# Designing a minibinder for a DUF4280 domain protein

The target is a DUF4280 domain-containing protein from Actinomycetes.

Target sequence: MATVLTTGSQLQCAHGGSVTLTGGRSALKVDGKPVIARADVMGATISGCSTPTSSPPAPVTKPCLAVTSLIAGESTNLSAGGMKVLTTDARGLTDGIAPDGPGQWSSKSAGHSKLSAS

Starting binder sequence: GDVEIDITAADDDTIVLNIKAPDEAALRELREAARTVVPRIESGARTVEFRAGDFIVTLVRSDADAGAPRERTADGVTMRVKASSATVRRADS

Backbone model:
Amino acid sequence: MATVLTTGSQLQCAHGGSVTLTGGRSALKVDGKPVIARADVMGATISGCSTPTSSPPAPVTKPCLAVTSLIAGESTNLSAGGMKVLTTDARGLTDGIAPDGPGQWSSKSAGHSKLSAS
Amino acid sequence: GDVEIDITAADDDTIVLNIKAPDEAALRELREAARTVVPRIESGARTVEFRAGDFIVTLVRSDADAGAPRERTADGVTMRVKASSATVRRADS
């Protein structure tokens, strides 16, 4: 059981970048904000990642610019618009490259405590 | 289309469900489901469950003494329930 994510939720990469959510699944809303699903985060733009751009002969790095995968956090029991709803367990990878590994993103805050799902 | 649900709060202990039906048949079913909720509240149930389209909404009540009136709107129902949170699942998932 975890809190449901919406277009008002904060999703961030591991180096402070914010994921921009432009829409969601309108059949279910919290505080007027649609819940979100895989389709709403895949390819979403990230801005503000602090990882620098670096190229050979130095180790390659680049900032997170987009979400590239969702590896956890889909509800098993709740769908909206035929798509599984995401919860605060949501996380995955980005296109960023940091010294400590590939870019990662996760949920920082749902932005509410009103709706939970498994 | 499906029923649309917007879940808000009036204060710390009241959940508000704003539910819109896509057509008259769904509206009649929604209004009937909302009407049957009152006896479960009055029987002292701490958990209130009802069906809204493809969703099953469960509310865990925060105060057993609080009754919450239903309000009909032109295209749906507004429900006010003394609860701090809701759980929703898909009825046919």

All structures and binding changes here are computed predictions, not measurements.

## Strand contacts

Q: The starting design is the current lead. Would a mutant with I5→N in the binder's first strand be preferred for engaging the target?

A: No, the lead is predicted to bind far better. I5 forms backbone hydrogen bonds with target A27 and K29 and rests against target L28, whereas the mutant has no reliable pose. Polar asparagine probably makes a poor partner for that leucine.

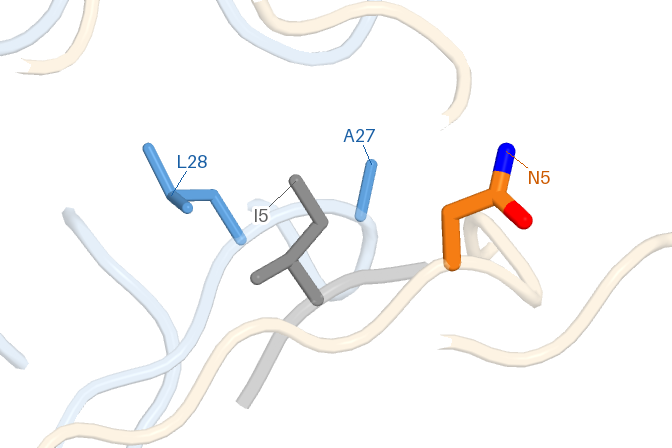
I5→N overlaid on the earlier pose near target A27 and L28, with the old side chain gray, the new one orange and target residues blue. Throughout, dashed lines are the polar contacts of just the one model drawn; only those that persist from model to model count as bonds in the text.

Q: True or false: R89→E, in the binder's seventh strand, would favor binding.

A: False; it is predicted to disfavor binding. R89 lies against target N77, and with glutamate no dependable pose emerges. The substitution shortens the side chain and reverses its charge, but N77 is neutral, so this contact does not establish charge as the cause.

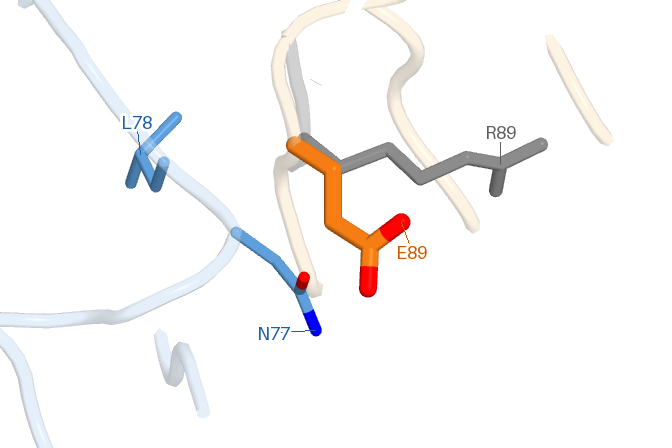
R89→E overlaid on the earlier pose near target N77 and L78.

Q: With I15→F in its second strand, would the binder lose grip on the target?

A: Yes, its predicted grip loosens greatly. I15 touches target K114, whose long hydrocarbon stem can suit a nonpolar neighbor. The mutant cannot be placed with confidence, perhaps because the rigid ring needs more room than isoleucine.

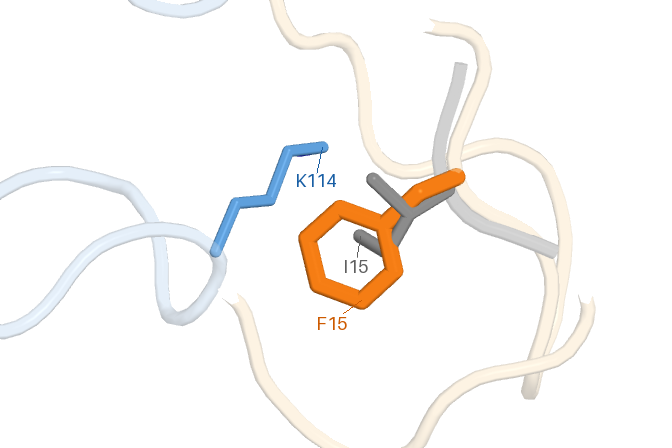
I15→F overlaid on the earlier pose near target K114.

## Around the target's L115

Q: Would I7→W, in the first strand, make the binder a stronger or a weaker candidate?

A: Much weaker, the prediction suggests. I7 pairs its backbone with target K29 and D31 while its side chain meets target L115. Tryptophan leaves the pose uncertain, and its double ring is probably too large to fit beside the paired strands.

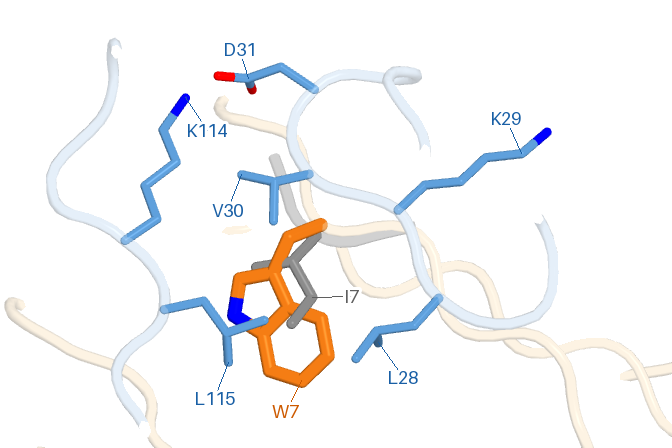
I7→W amid target L28, K29, V30, D31, K114 and L115.

Q: Would a mutant combining I7→V with R31→A, in the binder's first helix, be preferred over the current lead?

A: No, the lead is predicted to bind better. Valine trims the side chain facing target L115, and alanine replaces an arginine with no steady target contact. No trustworthy pose results, and this mutant alone cannot show which substitution is responsible.

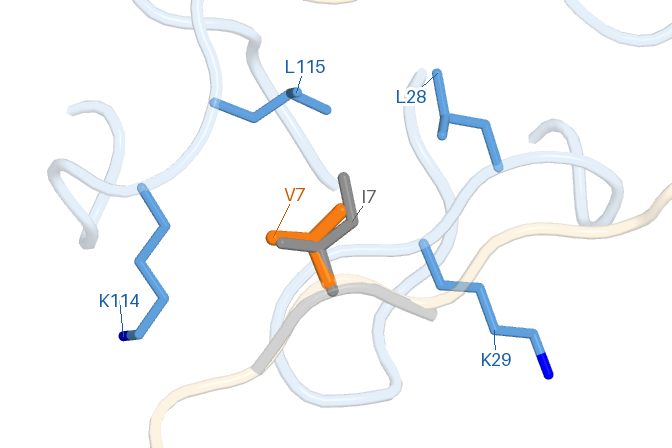
I7→V near target L28, K29, K114 and L115.

Q: True or false: V88→Y, in the binder's seventh strand, would favor binding.

A: False; it is predicted to disfavor binding strongly. V88 nestles against target L78 and L115, and the mutant has no convincing pose. A bulky aromatic ring likely fits poorly between these leucines.

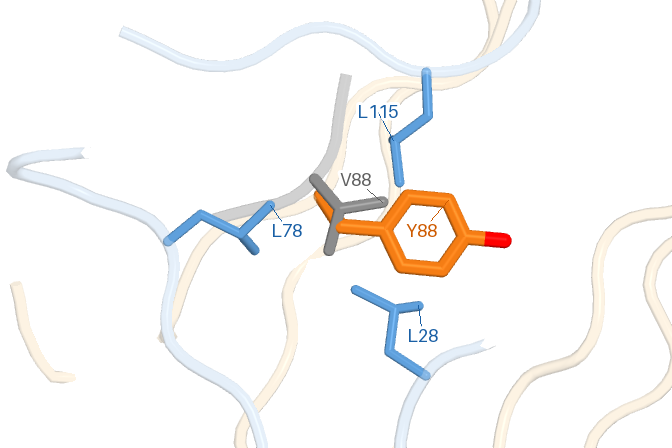
V88→Y near target L28, L78 and L115.

Q: With I7→V alone, would the binder lose grip?

A: No, its predicted grip tightens greatly, and this mutant becomes the current lead. V7 keeps the backbone bonds to target K29 and D31 and the contact with target L115, while binder R89 largely leaves target N77. Those contacts do not explain the gain, though a smaller side chain may let the strands settle together. The result also implicates R31→A in the earlier double mutant's decline, possibly through an effect on the binder's fold.

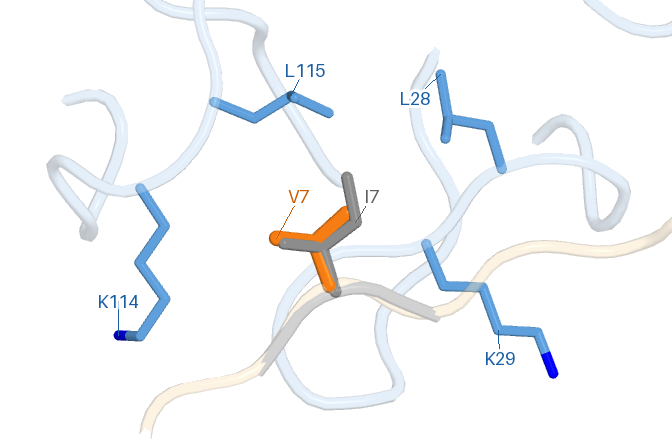
I7→V beside target L28, K29, K114 and L115.

Q: Would V88→F make the new lead a stronger or a weaker candidate?

A: Much weaker, by prediction. Phenylalanine keeps valine's contacts with target L78 and L115 and reaches target L28, and binder R89 returns to target N77. However, the backbone bond from position 88 to target S116 disappears, and binder V7 loses target L115. As with tyrosine, the ring seems too bulky, here apparently prying the strands apart.

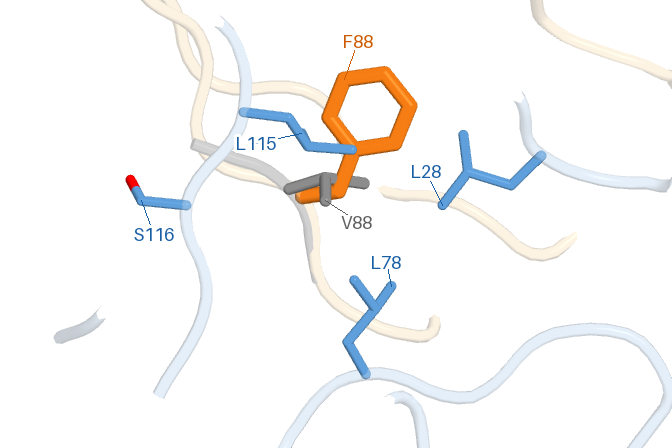
V88→F among target L28, L78, L115 and S116.

## Along the binder's seventh strand

Q: Would the A86→Q mutant be preferred over the current lead?

A: No, the lead is predicted to bind far better. A86 pairs its backbone with target K114 and S116. Glutamine gives up this pairing, instead leaning on K114 and hydrogen bonding to its backbone. Binder V7, I15 and F55 also lose target L115, K114 and L28, respectively, suggesting that the longer side chain shifts the whole interface.

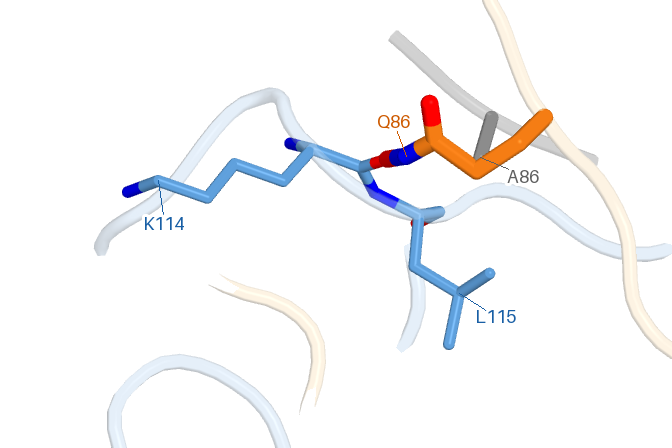
A86→Q near target K114 and L115.

Q: True or false: T8→V in the binder's first strand, together with S85→R in the loop before its seventh, would favor binding.

A: False; the pair is predicted to disfavor binding strongly. T8 grazes target D31 and K114, while V8 grazes only D31. Position 85 touches target K114 both before and after. Placing arginine beside lysine may cause repulsion, and losing threonine's hydroxyl may also matter, but the effects cannot be separated.

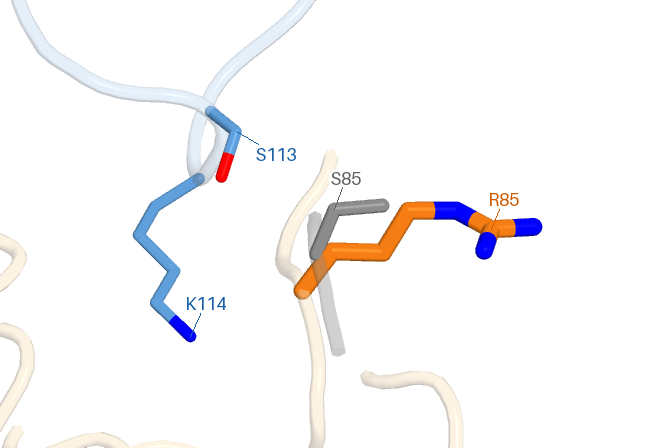
S85→R near target S113 and K114.

Q: With R89→K, would the binder lose grip?

A: Yes, its predicted grip loosens greatly. In the lead, R89 only brushes target N77 and L78, whereas lysine sits more fully against N77, so the contacts do not explain the loss. Since both lysine and glutamate fare worse than arginine, positive charge alone appears insufficient.

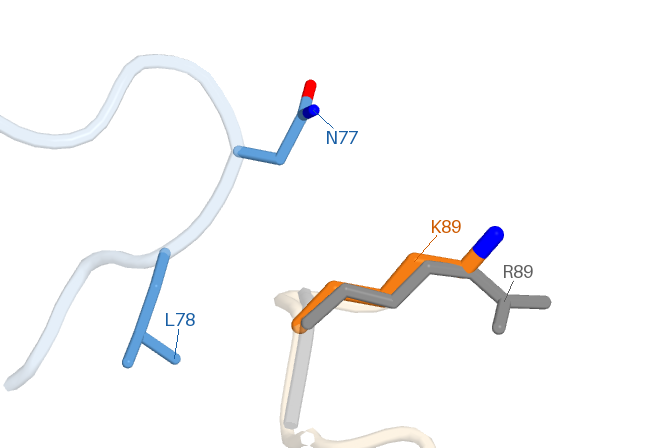
R89→K near target N77 and L78.

## The first strand and its neighbors

Q: Would D6→H make the binder a stronger or a weaker candidate?

A: Much weaker, it is predicted. D6 lies along target K29 and hydrogen bonds to the backbone of target D31 and G32. With histidine, the pose becomes unreliable. A carboxylate is well suited to accepting backbone hydrogen bonds beside a lysine, a role that a mostly neutral ring probably cannot fill.

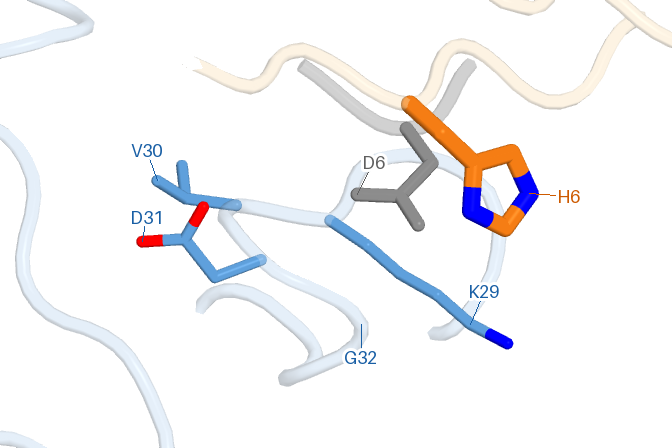
D6→H overlaid on the earlier pose near target K29, V30, D31 and G32.

Q: Would a mutant with D6→Q and, in the binder's fourth strand, F55→L be preferred over the current lead?

A: No, the lead is predicted to bind far better. Glutamine removes the negative charge beside target K29, and leucine replaces a ring that covers target A27, L28 and L78. No credible pose remains, and either substitution or both could be the cause.

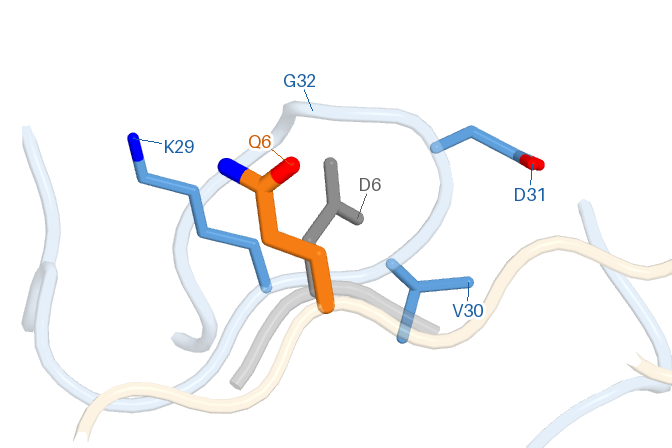
D6→Q overlaid on the earlier pose near target K29, V30, D31 and G32.

Q: True or false: E4→R in the binder's first strand, together with A86→P in its seventh, would favor binding.

A: False; the pair is predicted to disfavor binding strongly. E4 rests on target A27, but arginine only skims target S26 and A27. P86 touches target K114 and keeps the backbone bond to target S116, yet loses the one to K114, plausibly because proline has no amide hydrogen.

Binder S85 gains a hydrogen bond to the backbone of target S113, while binder V7, I15 and V88 lose their links to target L115, K114 and S116, respectively. Proline is a reasonable suspect, though it is not tested alone.

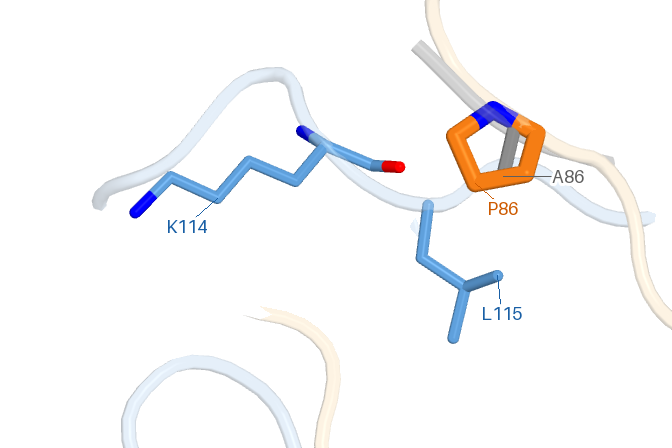
A86→P near target K114 and L115.

Q: With E4→R and A9→V, both in the first strand, would the binder lose grip?

A: Yes, its predicted grip loosens greatly. In the lead, E4 meets target A27 and A9 meets target K114, but the mutant has no settled pose. Valine may crowd K114, or the charge reversal may be costly. E4→R appears in both of these double mutants, yet neither isolates it.

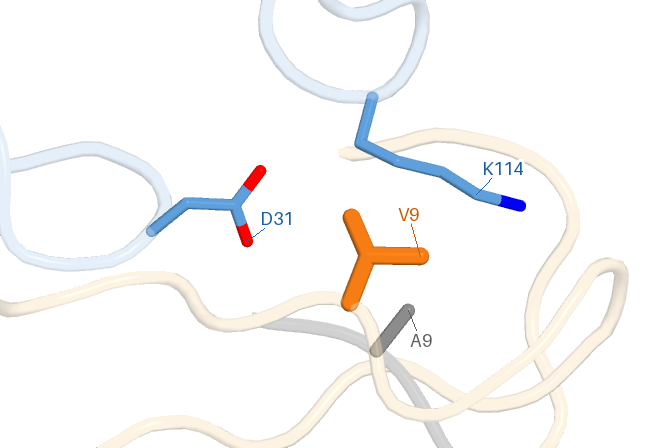
A9→V near target D31 and K114.

## The two pairing strands

Q: Would V88→I make the binder a stronger or a weaker candidate?

A: Stronger, by prediction, and this mutant becomes the current lead. Isoleucine keeps valine's contacts with target L78 and L115 and its backbone bond to target S116, and it also reaches target L28. Binder R89 settles against target N77 again. One extra carbon seems to fill the space among the leucines without the crowding of an aromatic ring.

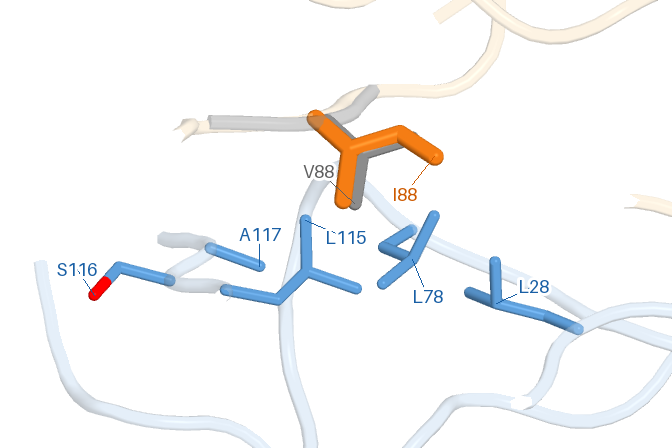
V88→I among target L28, L78, L115, S116 and A117.

Q: With I88 in place, would A86→Q be preferred over the current lead?

A: No, the lead is predicted to bind far better. This time glutamine retains the backbone pairing with target S116, touches target K114 and L115, and hydrogen bonds to the K114 backbone. Alanine's backbone-to-backbone bond with K114 is still lost, and binder V7, F55 and S85 lose target L115, L28 and K114, respectively. The site again seems to lack room for glutamine.

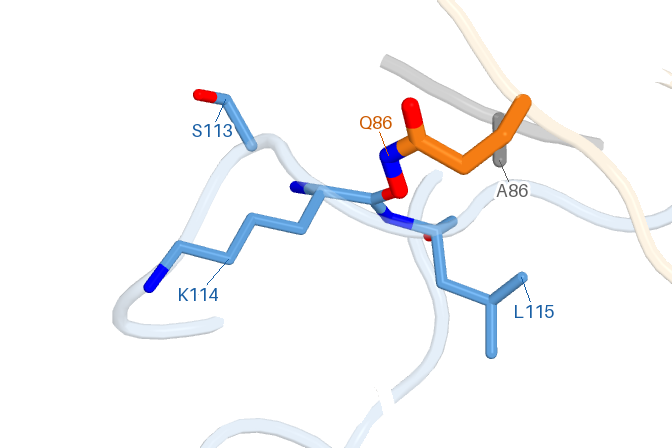
A86→Q near target S113, K114 and L115.

Q: True or false: D63→S in a binder loop, together with R90→N in the seventh strand, would favor binding.

A: True, the pair is predicted to improve binding, and both substitutions enter the current lead. Like R90, N90 pairs its backbone with target N77. Where arginine simply rests on target S79, asparagine hydrogen bonds to that residue's backbone and touches target L78. A short amide may suit this loop, but although position 63 makes no steady target contact before or after, its contribution cannot be excluded.

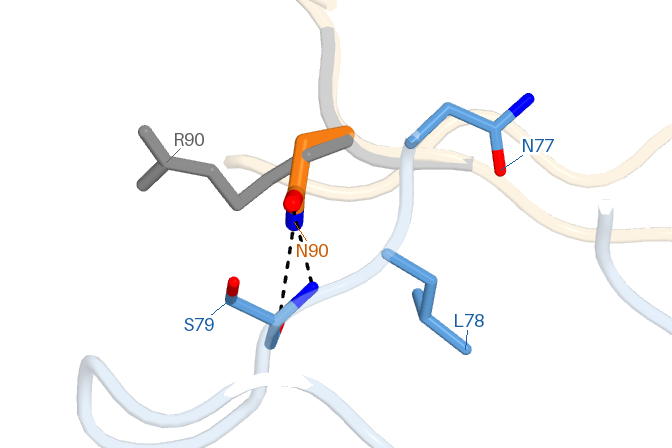
R90→N near target N77, L78 and S79.

Q: With D6→E in the first strand, would the binder lose grip?

A: No, its predicted grip stays about the same, and the lead keeps D6. Glutamate preserves the contact with target K29 and the hydrogen bond to the backbone of target G32, though not the one to target D31. Set beside the histidine and glutamine mutants, this suggests that the carboxylate matters more than its exact reach.

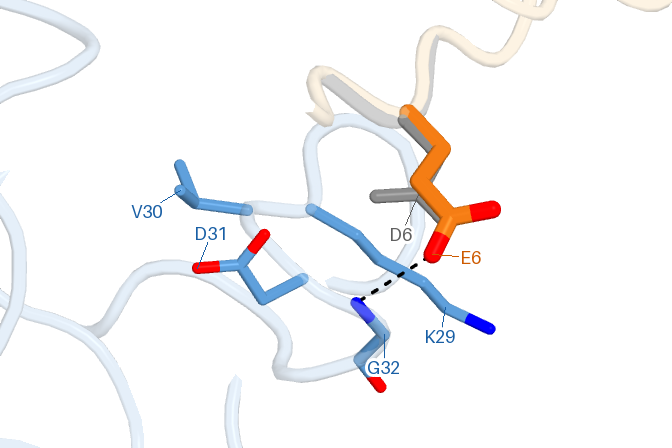
D6→E near target K29, V30, D31 and G32.

## The complete interface

The best design carries I7→V, D63→S, V88→I and R90→N. It is predicted to bind far better than the starting design, with a confidently modelled interface.

Final binder sequence: GDVEIDVTAADDDTIVLNIKAPDEAALRELREAARTVVPRIESGARTVEFRAGDFIVTLVRSSADAGAPRERTADGVTMRVKASSATIRNADS

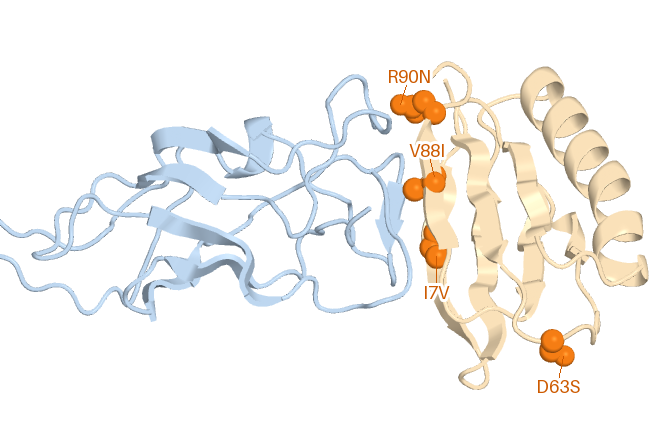
The whole final complex, with the target pale blue, the binder pale orange and side chains that differ from the start shown as orange spheres.

The predictions favor a binder that pairs backbones with the target along two strands. Binder positions 5 and 7 bond to target A27, K29 and D31, while positions 86, 88 and 90 bond to target K114, S116 and N77. The target's L28, L78 and L115 call for closely sized nonpolar partners: isoleucine at binder positions 5 and 88 and valine at 7, with F55 alongside.

Around these, the predictions favor an acidic residue at binder position 6, isoleucine at 15, alanine at 86 and arginine at 89. Asparagine at 90 is favored in combination with serine at 63, and binder R31 appears worth keeping despite making no steady target contact.

They disfavor aromatic rings at binder positions 7, 15 and 88, asparagine at 5, histidine at 6, glutamine at 86, and lysine or glutamate at 89. Above all, they argue against added bulk that gains a local contact at the expense of backbone pairing.